# Editing an antibody Fv against tRNA-dihydrouridine synthase A

The target is tRNA-dihydrouridine synthase A from Pasteurellaceae.

Target sequence: MHKTMQQKAAEAHNMCKLKGDSMLDNSDRQIAFEALYDSEGQALQAVEFFTEKAKSVETEACVIQHSISQVEDGFLMQMQIEFSCQAEVILFQMAIR

Starting Fv, with heavy (HC) and light (LC) chains each numbered sequentially: VH: QVQLQESGPGLVKPSETLSLTCTVSGFFVFLNDWHWVRQAPGKGLEWLGVIGPTGRARYNTPFTSRLTISVDTSKNQFSLKLSSVTAADTAVYYCALWQQLTLGHWGQGTLVTVSS VL: EIVLTQSPDFQSVTPKEKVTITCRASQSVSNKLHWYQQKPDQSPKLLIKHASTLESGIPSRFSGSGSGTDFTLTINSLEAEDAATYYCQQSKSLRLTFGQGTKLEIK

A model of the two together, with the target as the first chain:
Amino acid sequence: MHKTMQQKAAEAHNMCKLKGDSMLDNSDRQIAFEALYDSEGQALQAVEFFTEKAKSVETEACVIQHSISQVEDGFLMQMQIEFSCQAEVILFQMAIR
Amino acid sequence: QVQLQESGPGLVKPSETLSLTCTVSGFFVFLNDWHWVRQAPGKGLEWLGVIGPTGRARYNTPFTSRLTISVDTSKNQFSLKLSSVTAADTAVYYCALWQQLTLGHWGQGTLVTVSS
Amino acid sequence: EIVLTQSPDFQSVTPKEKVTITCRASQSVSNKLHWYQQKPDQSPKLLIKHASTLESGIPSRFSGSGSGTDFTLTINSLEAEDAATYYCQQSKSLRLTFGQGTKLEIK
């Protein structure tokens, strides 16, 4: 049986509710990452890609913050995403593969 | 929780190639830049280089001719190869995660000894 | 290349005293100066990022200050567990460099 990303996200959200996520793992609902890109266009494409993937696994609206800074060696892209529960962080990383 | 673990041979002969792998769990390697740092016994920390999501690497100047950093997204690993080693390359080698312009998560380190 | 010079190289200190370690950069690094603690046989541990921001989980007796070329790490009531080597590191240049280290021992 082939599961959609929406079905996986719904299952993960239900698992988070069963564990009482607000008790222990607020920091585990966030993921932050950054990397150097050769051009502003590449950095923007990366932001769009990760934003699309984050939205594909959210069951409640996630909070997305990003920046692109010109540095001597290229463009530094920084991103932080806060999901409604920890399982969505895991699904986000699986969705990127 | 992000975990990084270095692995590879602990003994390498002079003139041969030192090869190490960093295995990453809890965080997908494609997301971020990843670094190698080393520390000779009794000495300070020395930055070796970095690899990013596009597969491009940047190396510290003394190592540009000998060092290769690569990534394997299917295994969630990144690797270091240092060619033509001498006793001066004996060190503990660390892999590290780049975040907020700092090295916030480090592997436990692996000692590599270069000896005949 | 940005060279970071720490002072002192070594300090033997009494518990509960205030300890100050300095780091001087060969050119301005703005606030892109960070501090690490390394205990024997352990990996470095980030203490302070961006000159003065305490990393999560680090005791409040640690603090950092400075900008540009002159930076200070302060331990405001040294505890025995603080015996370690401390490194500054800059990321103004993405070719990262570290200071030579400051070893603290407890008397």

All structures and binding outcomes here are computed predictions, untested by experiment.

## HC G26H + HC Q100H

HC G26H + HC Q100H is predicted to diminish binding relative to the starting design, which remains the template. HC Gly26 in CDR-H1 only grazes target Gln93, while HC Gln100 in CDR-H3 hydrogen-bonds through its backbone to target Glu34. The candidate cannot be placed reliably on the target, so contacts do not tell us which histidine is responsible.

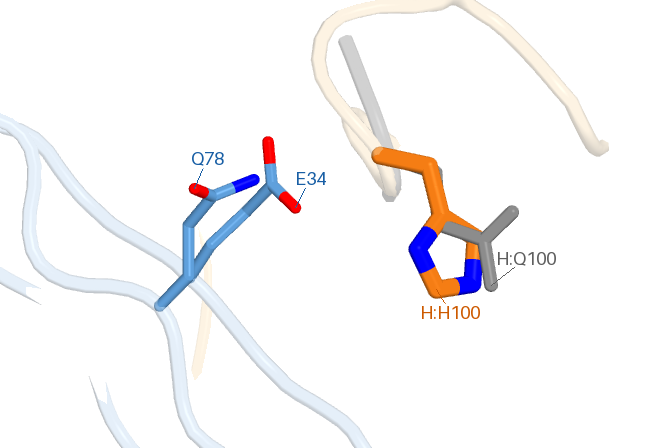
HC Q100H near target Glu34 and Gln78, with the old side chain gray, the new one orange and target residues blue. Throughout, dashed lines are the polar contacts of just the one model drawn; a bond that most other predictions lack is treated as absent in the text.

## HC F30I + HC W98Q

The pair HC F30I + HC W98Q is predicted to boost binding greatly. In CDR-H1, HC Phe30 rests against target Phe50, whereas isoleucine meets target Ile96. In CDR-H3, glutamine preserves both the packing and the hydrogen bond that HC Trp98 makes with target Glu34.

A smaller, polar side chain may suit that acidic neighbor better, though neither edit is tested alone. The gain comes even as HC Phe28 loses its backbone hydrogen bond to target Gln93 and HC Leu31 loses contact with target Phe92 and Gln93. This candidate becomes the template.

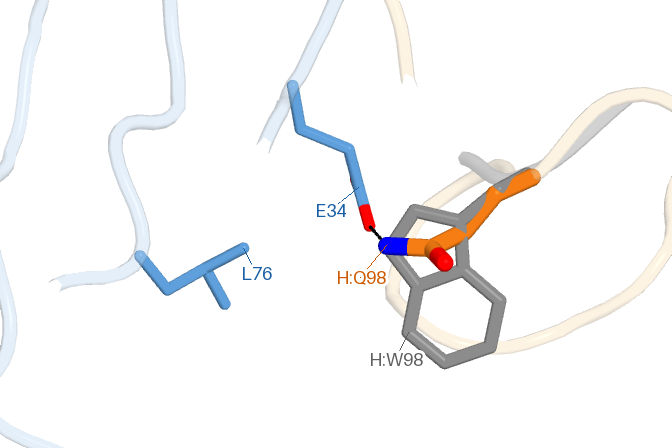
HC W98Q beside target Glu34 and Leu76.

## HC F27Q + HC P53I + HC R58Y

Together, HC F27Q + HC P53I + HC R58Y are predicted to destabilize the complex severely, and the template stays. HC Phe27 in CDR-H1 lies against target Ile31 and Phe33. In CDR-H2, HC Pro53 touches target Ala35, and HC Arg58 meets target Leu36 and Asp73. Giving up a hydrophobic ring, a rigid proline and a positive charge near an acid could each be costly, but no dependable model emerges to separate them.

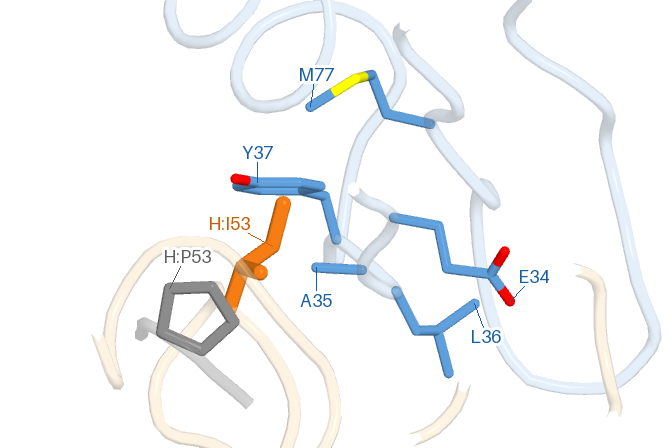
HC P53I overlaid on the template's pose, with target Glu34 through Tyr37 and Met77.

## HC N32A + HC R56N + HC Q100R

This candidate, HC N32A + HC R56N + HC Q100R, is predicted to diminish binding and is set aside. HC Asn32 in CDR-H1 contacts target Phe33 and hydrogen-bonds to the backbone of target Glu34, while alanine hardly reaches the surface. In CDR-H2, replacing HC Arg56 trades a salt bridge with target Asp38 for a hydrogen bond to the backbone of target Leu36. HC Arg100 retains the backbone bond to target Glu34.

Elsewhere, HC Arg58 picks up a salt bridge to target Asp38, but HC Asp33 and Gln98 lose their hydrogen bonds to target Glu34. That thinner network may explain the decline.

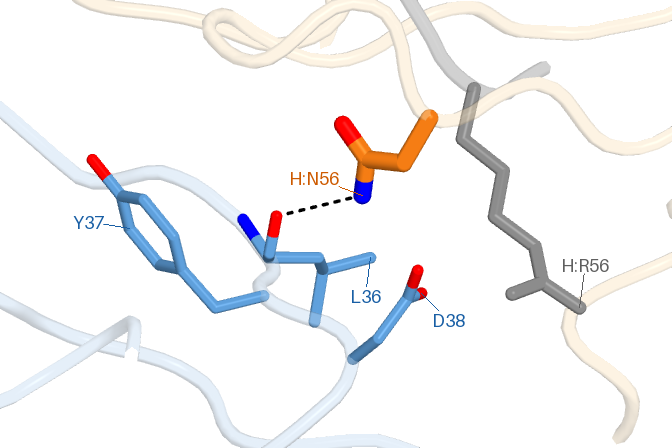
HC R56N with target Leu36, Tyr37 and Asp38.

## HC L31Y + HC T54F + HC Q100H

Introducing HC L31Y + HC T54F + HC Q100H is predicted to destabilize the complex, so the template is unchanged. HC Leu31 in CDR-H1 sits among target Phe33, Phe50 and Ile96. Tyrosine gives up target Phe50 and adds target Ile31, Phe92 and Gln93. HC Phe54 in CDR-H2 meets target Tyr37 as threonine does, and HC His100 keeps the backbone bond. These contacts offer no clear explanation, but they show that touching more residues need not mean a better fit.

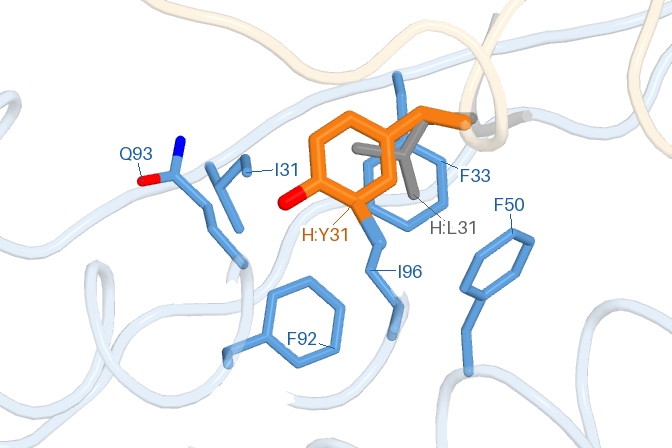
HC L31Y among target Ile31, Phe33, Phe50, Phe92, Gln93 and Ile96.

## HC L31G + HC D33Y + HC Q98Y

HC L31G + HC D33Y + HC Q98Y is predicted to diminish binding sharply and is not kept. In the template, HC Asp33 in CDR-H1 pairs backbone to backbone with target Glu34, touches target Ala35 and hydrogen-bonds to the backbone of target Leu36. The candidate's placement is uncertain. Plausibly, glycine removes the hydrophobic packing of HC Leu31, while the two tyrosines crowd this target strand.

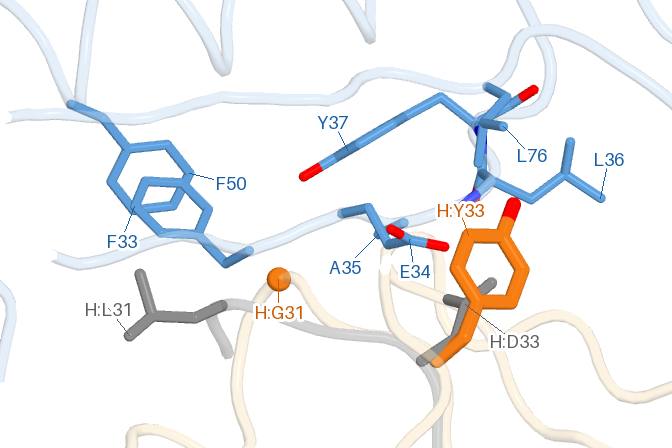
HC L31G + HC D33Y superimposed on the template's pose, with target Phe33 through Tyr37, Phe50 and Leu76.

## HC F27R + HC R58H

Combining HC F27R + HC R58H is predicted to destabilize the complex greatly, leaving the template in place. Arginine brings a charge to where HC Phe27 covers hydrophobic target Ile31 and Phe33. Histidine is shorter than HC Arg58 and mostly neutral, so it may be a poorer partner for target Asp73. Both explanations are tentative, since the candidate has no trustworthy bound structure.

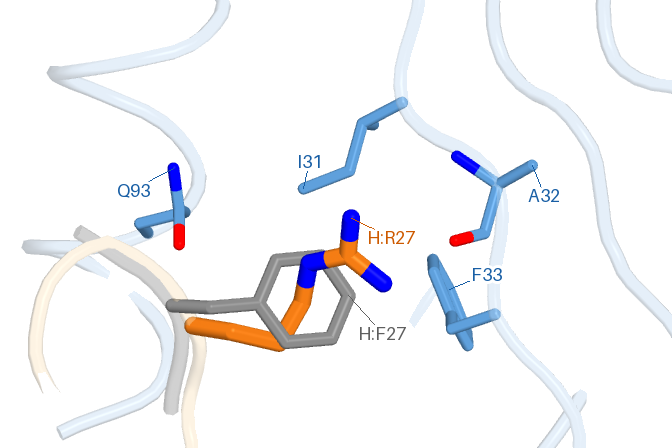
HC F27R placed on the template's pose near target Ile31, Ala32, Phe33 and Gln93.

## HC F28L + HC R56Q + HC L101F

The combination HC F28L + HC R56Q + HC L101F is predicted to stabilize the complex. HC Leu28 in CDR-H1 keeps phenylalanine's contacts with target Gln93, Ile96 and Arg97 and regains the backbone hydrogen bond to target Gln93. Perhaps the smaller side chain lets the loop settle against this helix. Nearby, HC Leu31 shifts from target Ile96 to Gln93.

HC Gln56 replaces the salt bridge to target Asp38 with a hydrogen bond. HC Phe101 in CDR-H3, like leucine, touches target Leu76 and bonds through its backbone to target Glu34. All three edits enter the template.

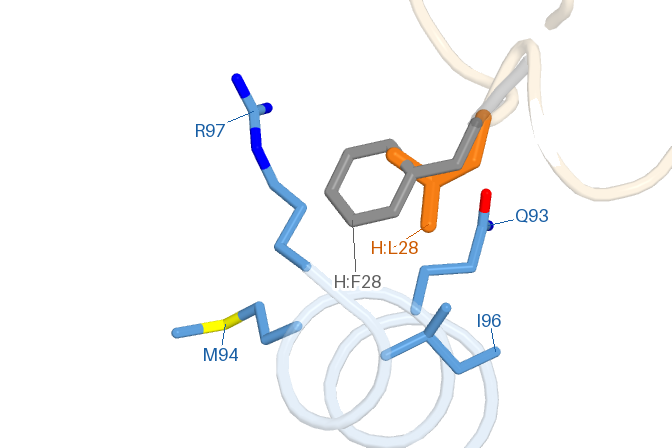
HC F28L beside target Gln93, Met94, Ile96 and Arg97.

## HC I30F + HC L31G + HC D33Y

Applying HC I30F + HC L31G + HC D33Y is predicted to diminish binding drastically, and none of these CDR-H1 edits is retained. HC Ile30 only brushes target Phe50 and Ile96 in this template, whereas HC Leu31 and Asp33 are closely engaged. No reliable arrangement is found, as in the earlier candidate containing HC L31G + HC D33Y. That casts suspicion on the shared pair without singling out either edit.

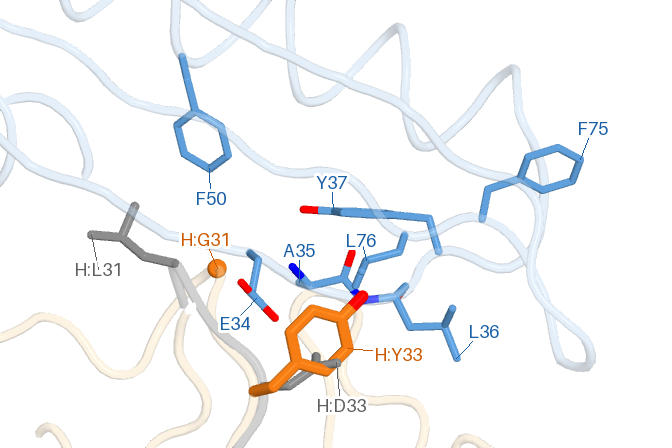
HC L31G + HC D33Y overlaid on the template's pose, with target Glu34 through Tyr37, Phe50, Phe75 and Leu76.

## HC L28Y + HC D33E + LC L94Y

HC L28Y + HC D33E + LC L94Y is predicted to destabilize the complex severely, so the template holds. Tyrosines add bulk where HC Leu28 meets the target helix and where LC Leu94, in CDR-L3, rests on target Leu36 and Val71. Glutamate keeps the charge of HC Asp33, but its extra carbon may spoil the hydrogen bond to the target backbone. The modelled complex is too uncertain to check these ideas.

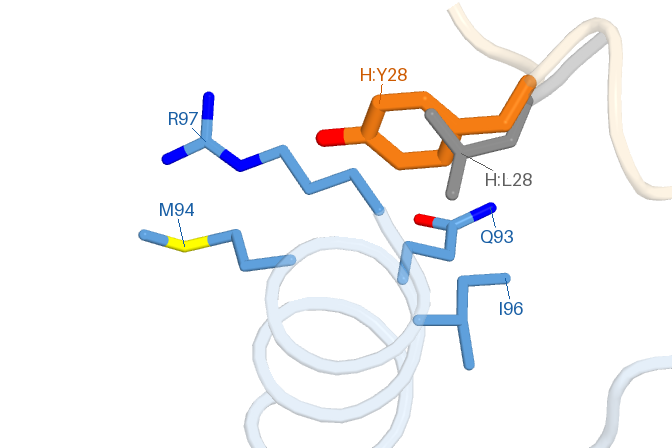
HC L28Y with target Gln93, Met94, Ile96 and Arg97.

## HC Q56R

On its own, HC Q56R is predicted to boost binding. Returning this CDR-H2 position to arginine turns the hydrogen bond with target Asp38 back into a salt bridge, and charge pairing is the likely benefit. It also suggests that the earlier candidate carrying HC R56Q advanced despite that edit. Arginine joins the template.

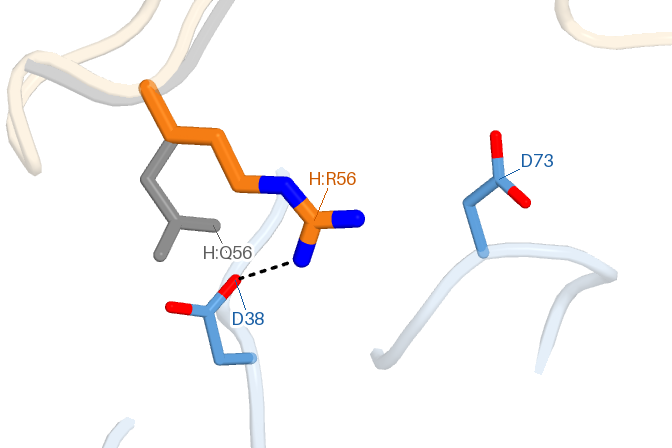
HC Q56R near target Asp38 and Asp73.

## HC N32P + HC D33E + LC K92S

The candidate with HC N32P + HC D33E + LC K92S is predicted to diminish binding greatly and is dropped. The Fv adopts a different pose, in which HC Pro32 meets target Ile96 and HC Glu33 only skims target Ala35. Both positions lose their hydrogen bonds to the target strand, a likely cause, and proline has no donor to offer. LC position 92 in CDR-L3 stays peripheral, grazing target Glu72 before and target Leu36 after.

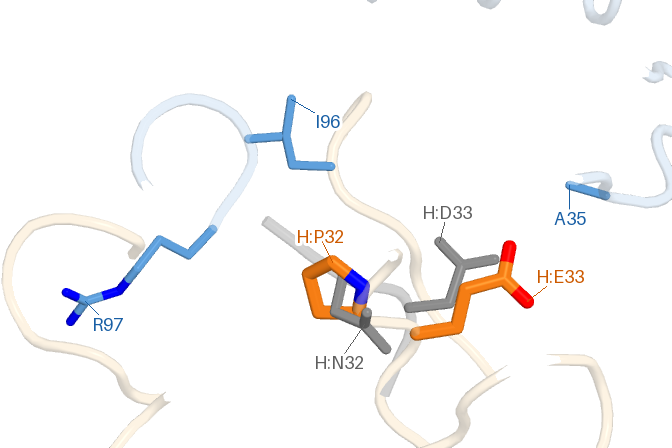
HC N32P + HC D33E with target Ala35, Ile96 and Arg97, the template laid onto the candidate's pose.

## HC F101L

The single edit HC F101L is predicted to leave binding essentially unchanged, and the template keeps phenylalanine. Either residue contacts target Leu76 and makes the backbone bond to target Glu34. HC Arg56 gains a hydrogen bond to the backbone of target Asp73, with no evident benefit.

With HC position 101 indifferent to this swap and HC position 56 favoring arginine, HC F28L is the likely source of the earlier three-edit gain.

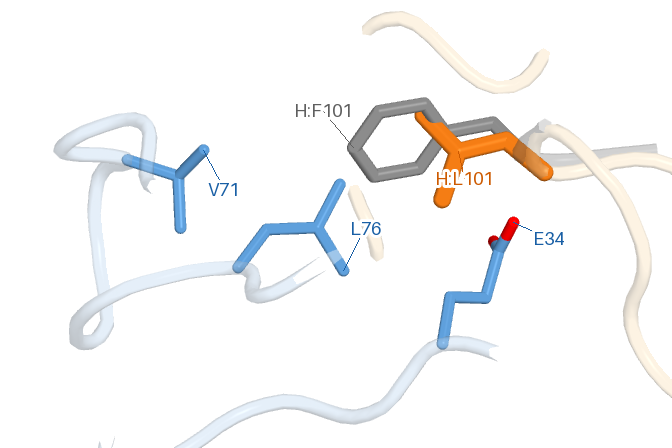
HC F101L beside target Glu34, Val71 and Leu76.

## HC I30T + HC N32E + LC L94V

Jointly, HC I30T + HC N32E + LC L94V are predicted to destabilize the complex sharply and are not carried forward. The candidate lacks a credible bound pose. Judging from the template, threonine offers less hydrophobic surface to target Ile96, and valine may fall short of target Leu36 and Val71. Glutamate replaces the hydrogen-bond donor on the HC Asn32 side chain with a negative charge near target Glu34.

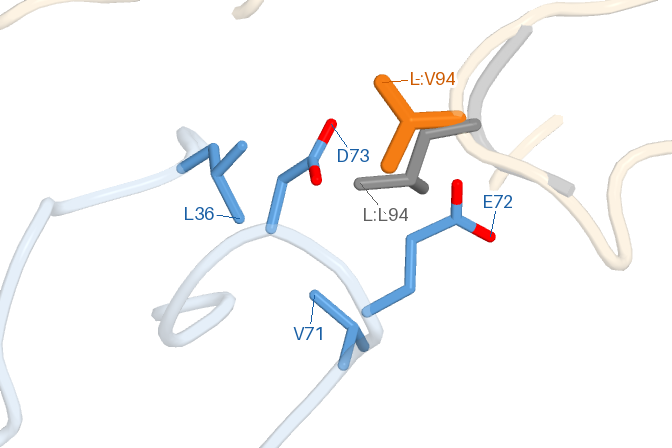
LC L94V superimposed on the template's pose, with target Leu36, Val71, Glu72 and Asp73.

## HC L28F + HC F101W + LC L94F

HC L28F + HC F101W + LC L94F is predicted to diminish binding by a wide margin, and the template stands. HC Phe28 touches target Gln93 and Arg97 but loses the backbone bond to the former and the contact with target Ile96. HC Trp101 keeps the existing contacts and adds target Val71. LC Phe94 leaves target Leu36 and Val71 for target Glu72 and Asp73, an acidic setting that probably suits a nonpolar ring poorly.

New contacts, including a salt bridge from HC Arg56 to target Asp73, do not compensate.

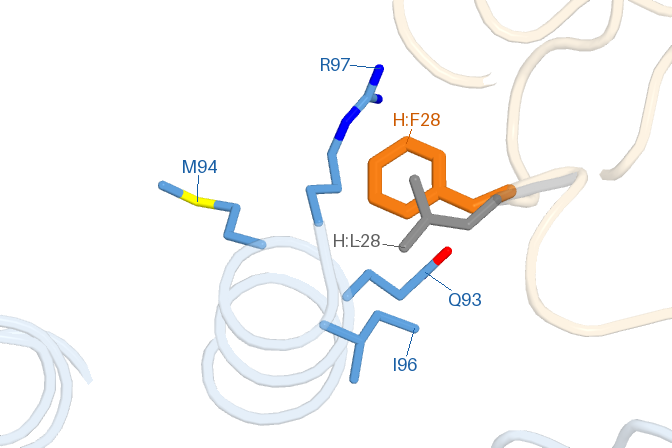
HC L28F near target Gln93, Met94, Ile96 and Arg97.

## HC L31G + HC D33L + LC S93T

Making HC L31G + HC D33L + LC S93T is predicted to destabilize the complex greatly, so these edits are discarded. LC Ser93 in CDR-L3 scarcely contacts target Glu72, making the HC edits likelier causes, though the candidate's position is unresolved. Glycine has no side chain to meet target Phe33, Phe50 and Gln93, and leucine cannot reproduce aspartate's side-chain hydrogen bond to target Leu36.

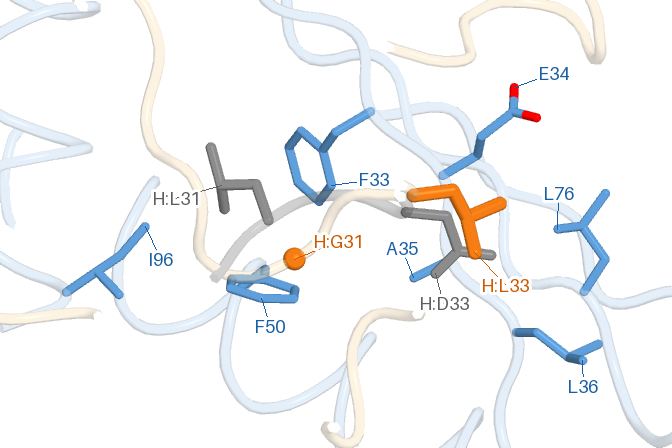
HC L31G + HC D33L placed on the template's pose, with target Phe33 through Leu36, Phe50, Leu76 and Ile96.

## HC N32H + LC S93Y

The pair HC N32H + LC S93Y is predicted to diminish binding severely and is not adopted. Histidine can form hydrogen bonds, but its ring may not fit where HC Asn32 meets target Phe33 and the Glu34 backbone. Tyrosine also adds bulk near target Glu72. Without a dependable structure, the cause remains open.

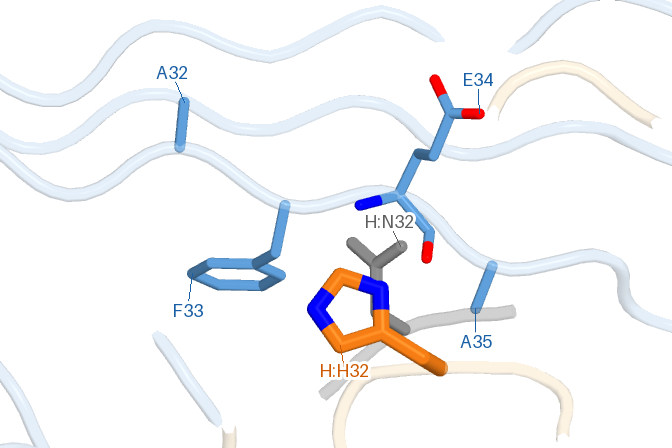
HC N32H beside target Ala32, Phe33, Glu34 and Ala35.

## HC F28L + HC F30I + HC W98Q + HC L101F

The best design overall is the template established by HC Q56R. It differs from the start by HC F28L + HC F30I + HC W98Q + HC L101F, which together are predicted to boost binding greatly, and its interface is modelled with confidence.

Final sequence: VH: QVQLQESGPGLVKPSETLSLTCTVSGFLVILNDWHWVRQAPGKGLEWLGVIGPTGRARYNTPFTSRLTISVDTSKNQFSLKLSSVTAADTAVYYCALQQQFTLGHWGQGTLVTVSS VL: EIVLTQSPDFQSVTPKEKVTITCRASQSVSNKLHWYQQKPDQSPKLLIKHASTLESGIPSRFSGSGSGTDFTLTINSLEAEDAATYYCQQSKSLRLTFGQGTKLEIK

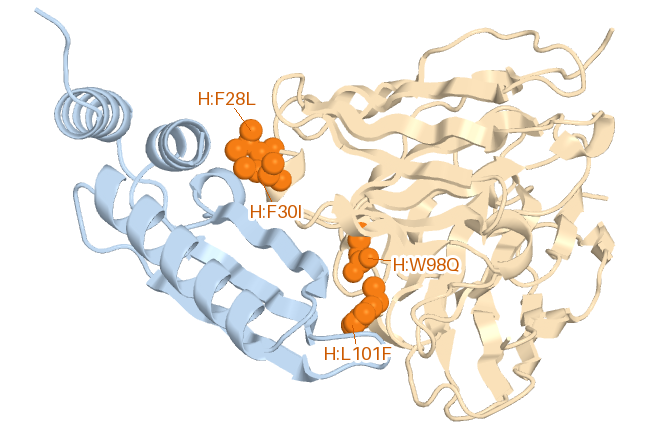
The whole final complex, with the target pale blue, the binder pale orange and side chains that differ from the start as orange spheres.

## What this target wants from a binder

Along the target strand from Ile31 to Tyr37, the predictions favor compact polar side chains: HC Asn32 and Asp33 bond to its backbone, while HC Gln98 and the backbone of HC positions 100 and 101 engage target Glu34.

Around that core, they favor hydrophobic packing. HC Phe27 covers target Ile31 and Phe33, and the aliphatic HC Leu28, Ile30 and Leu31 share target Phe33, Phe50, Gln93 and Ile96. LC Leu94 meets target Leu36 and Val71, and either leucine or phenylalanine at HC position 101 serves target Leu76. At the acidic loops, they favor positive charge, with HC Arg56, HC Arg58 and LC Arg95 forming salt bridges to target Asp38, Asp73 or both.

The predictions argue against neutralizing HC Arg56. They also disfavor replacing HC Phe27, Leu31, Asn32, Asp33, Arg58 or Gln100, or placing aromatic rings at HC position 28 and LC position 94, although those warnings rest on edits made in combination.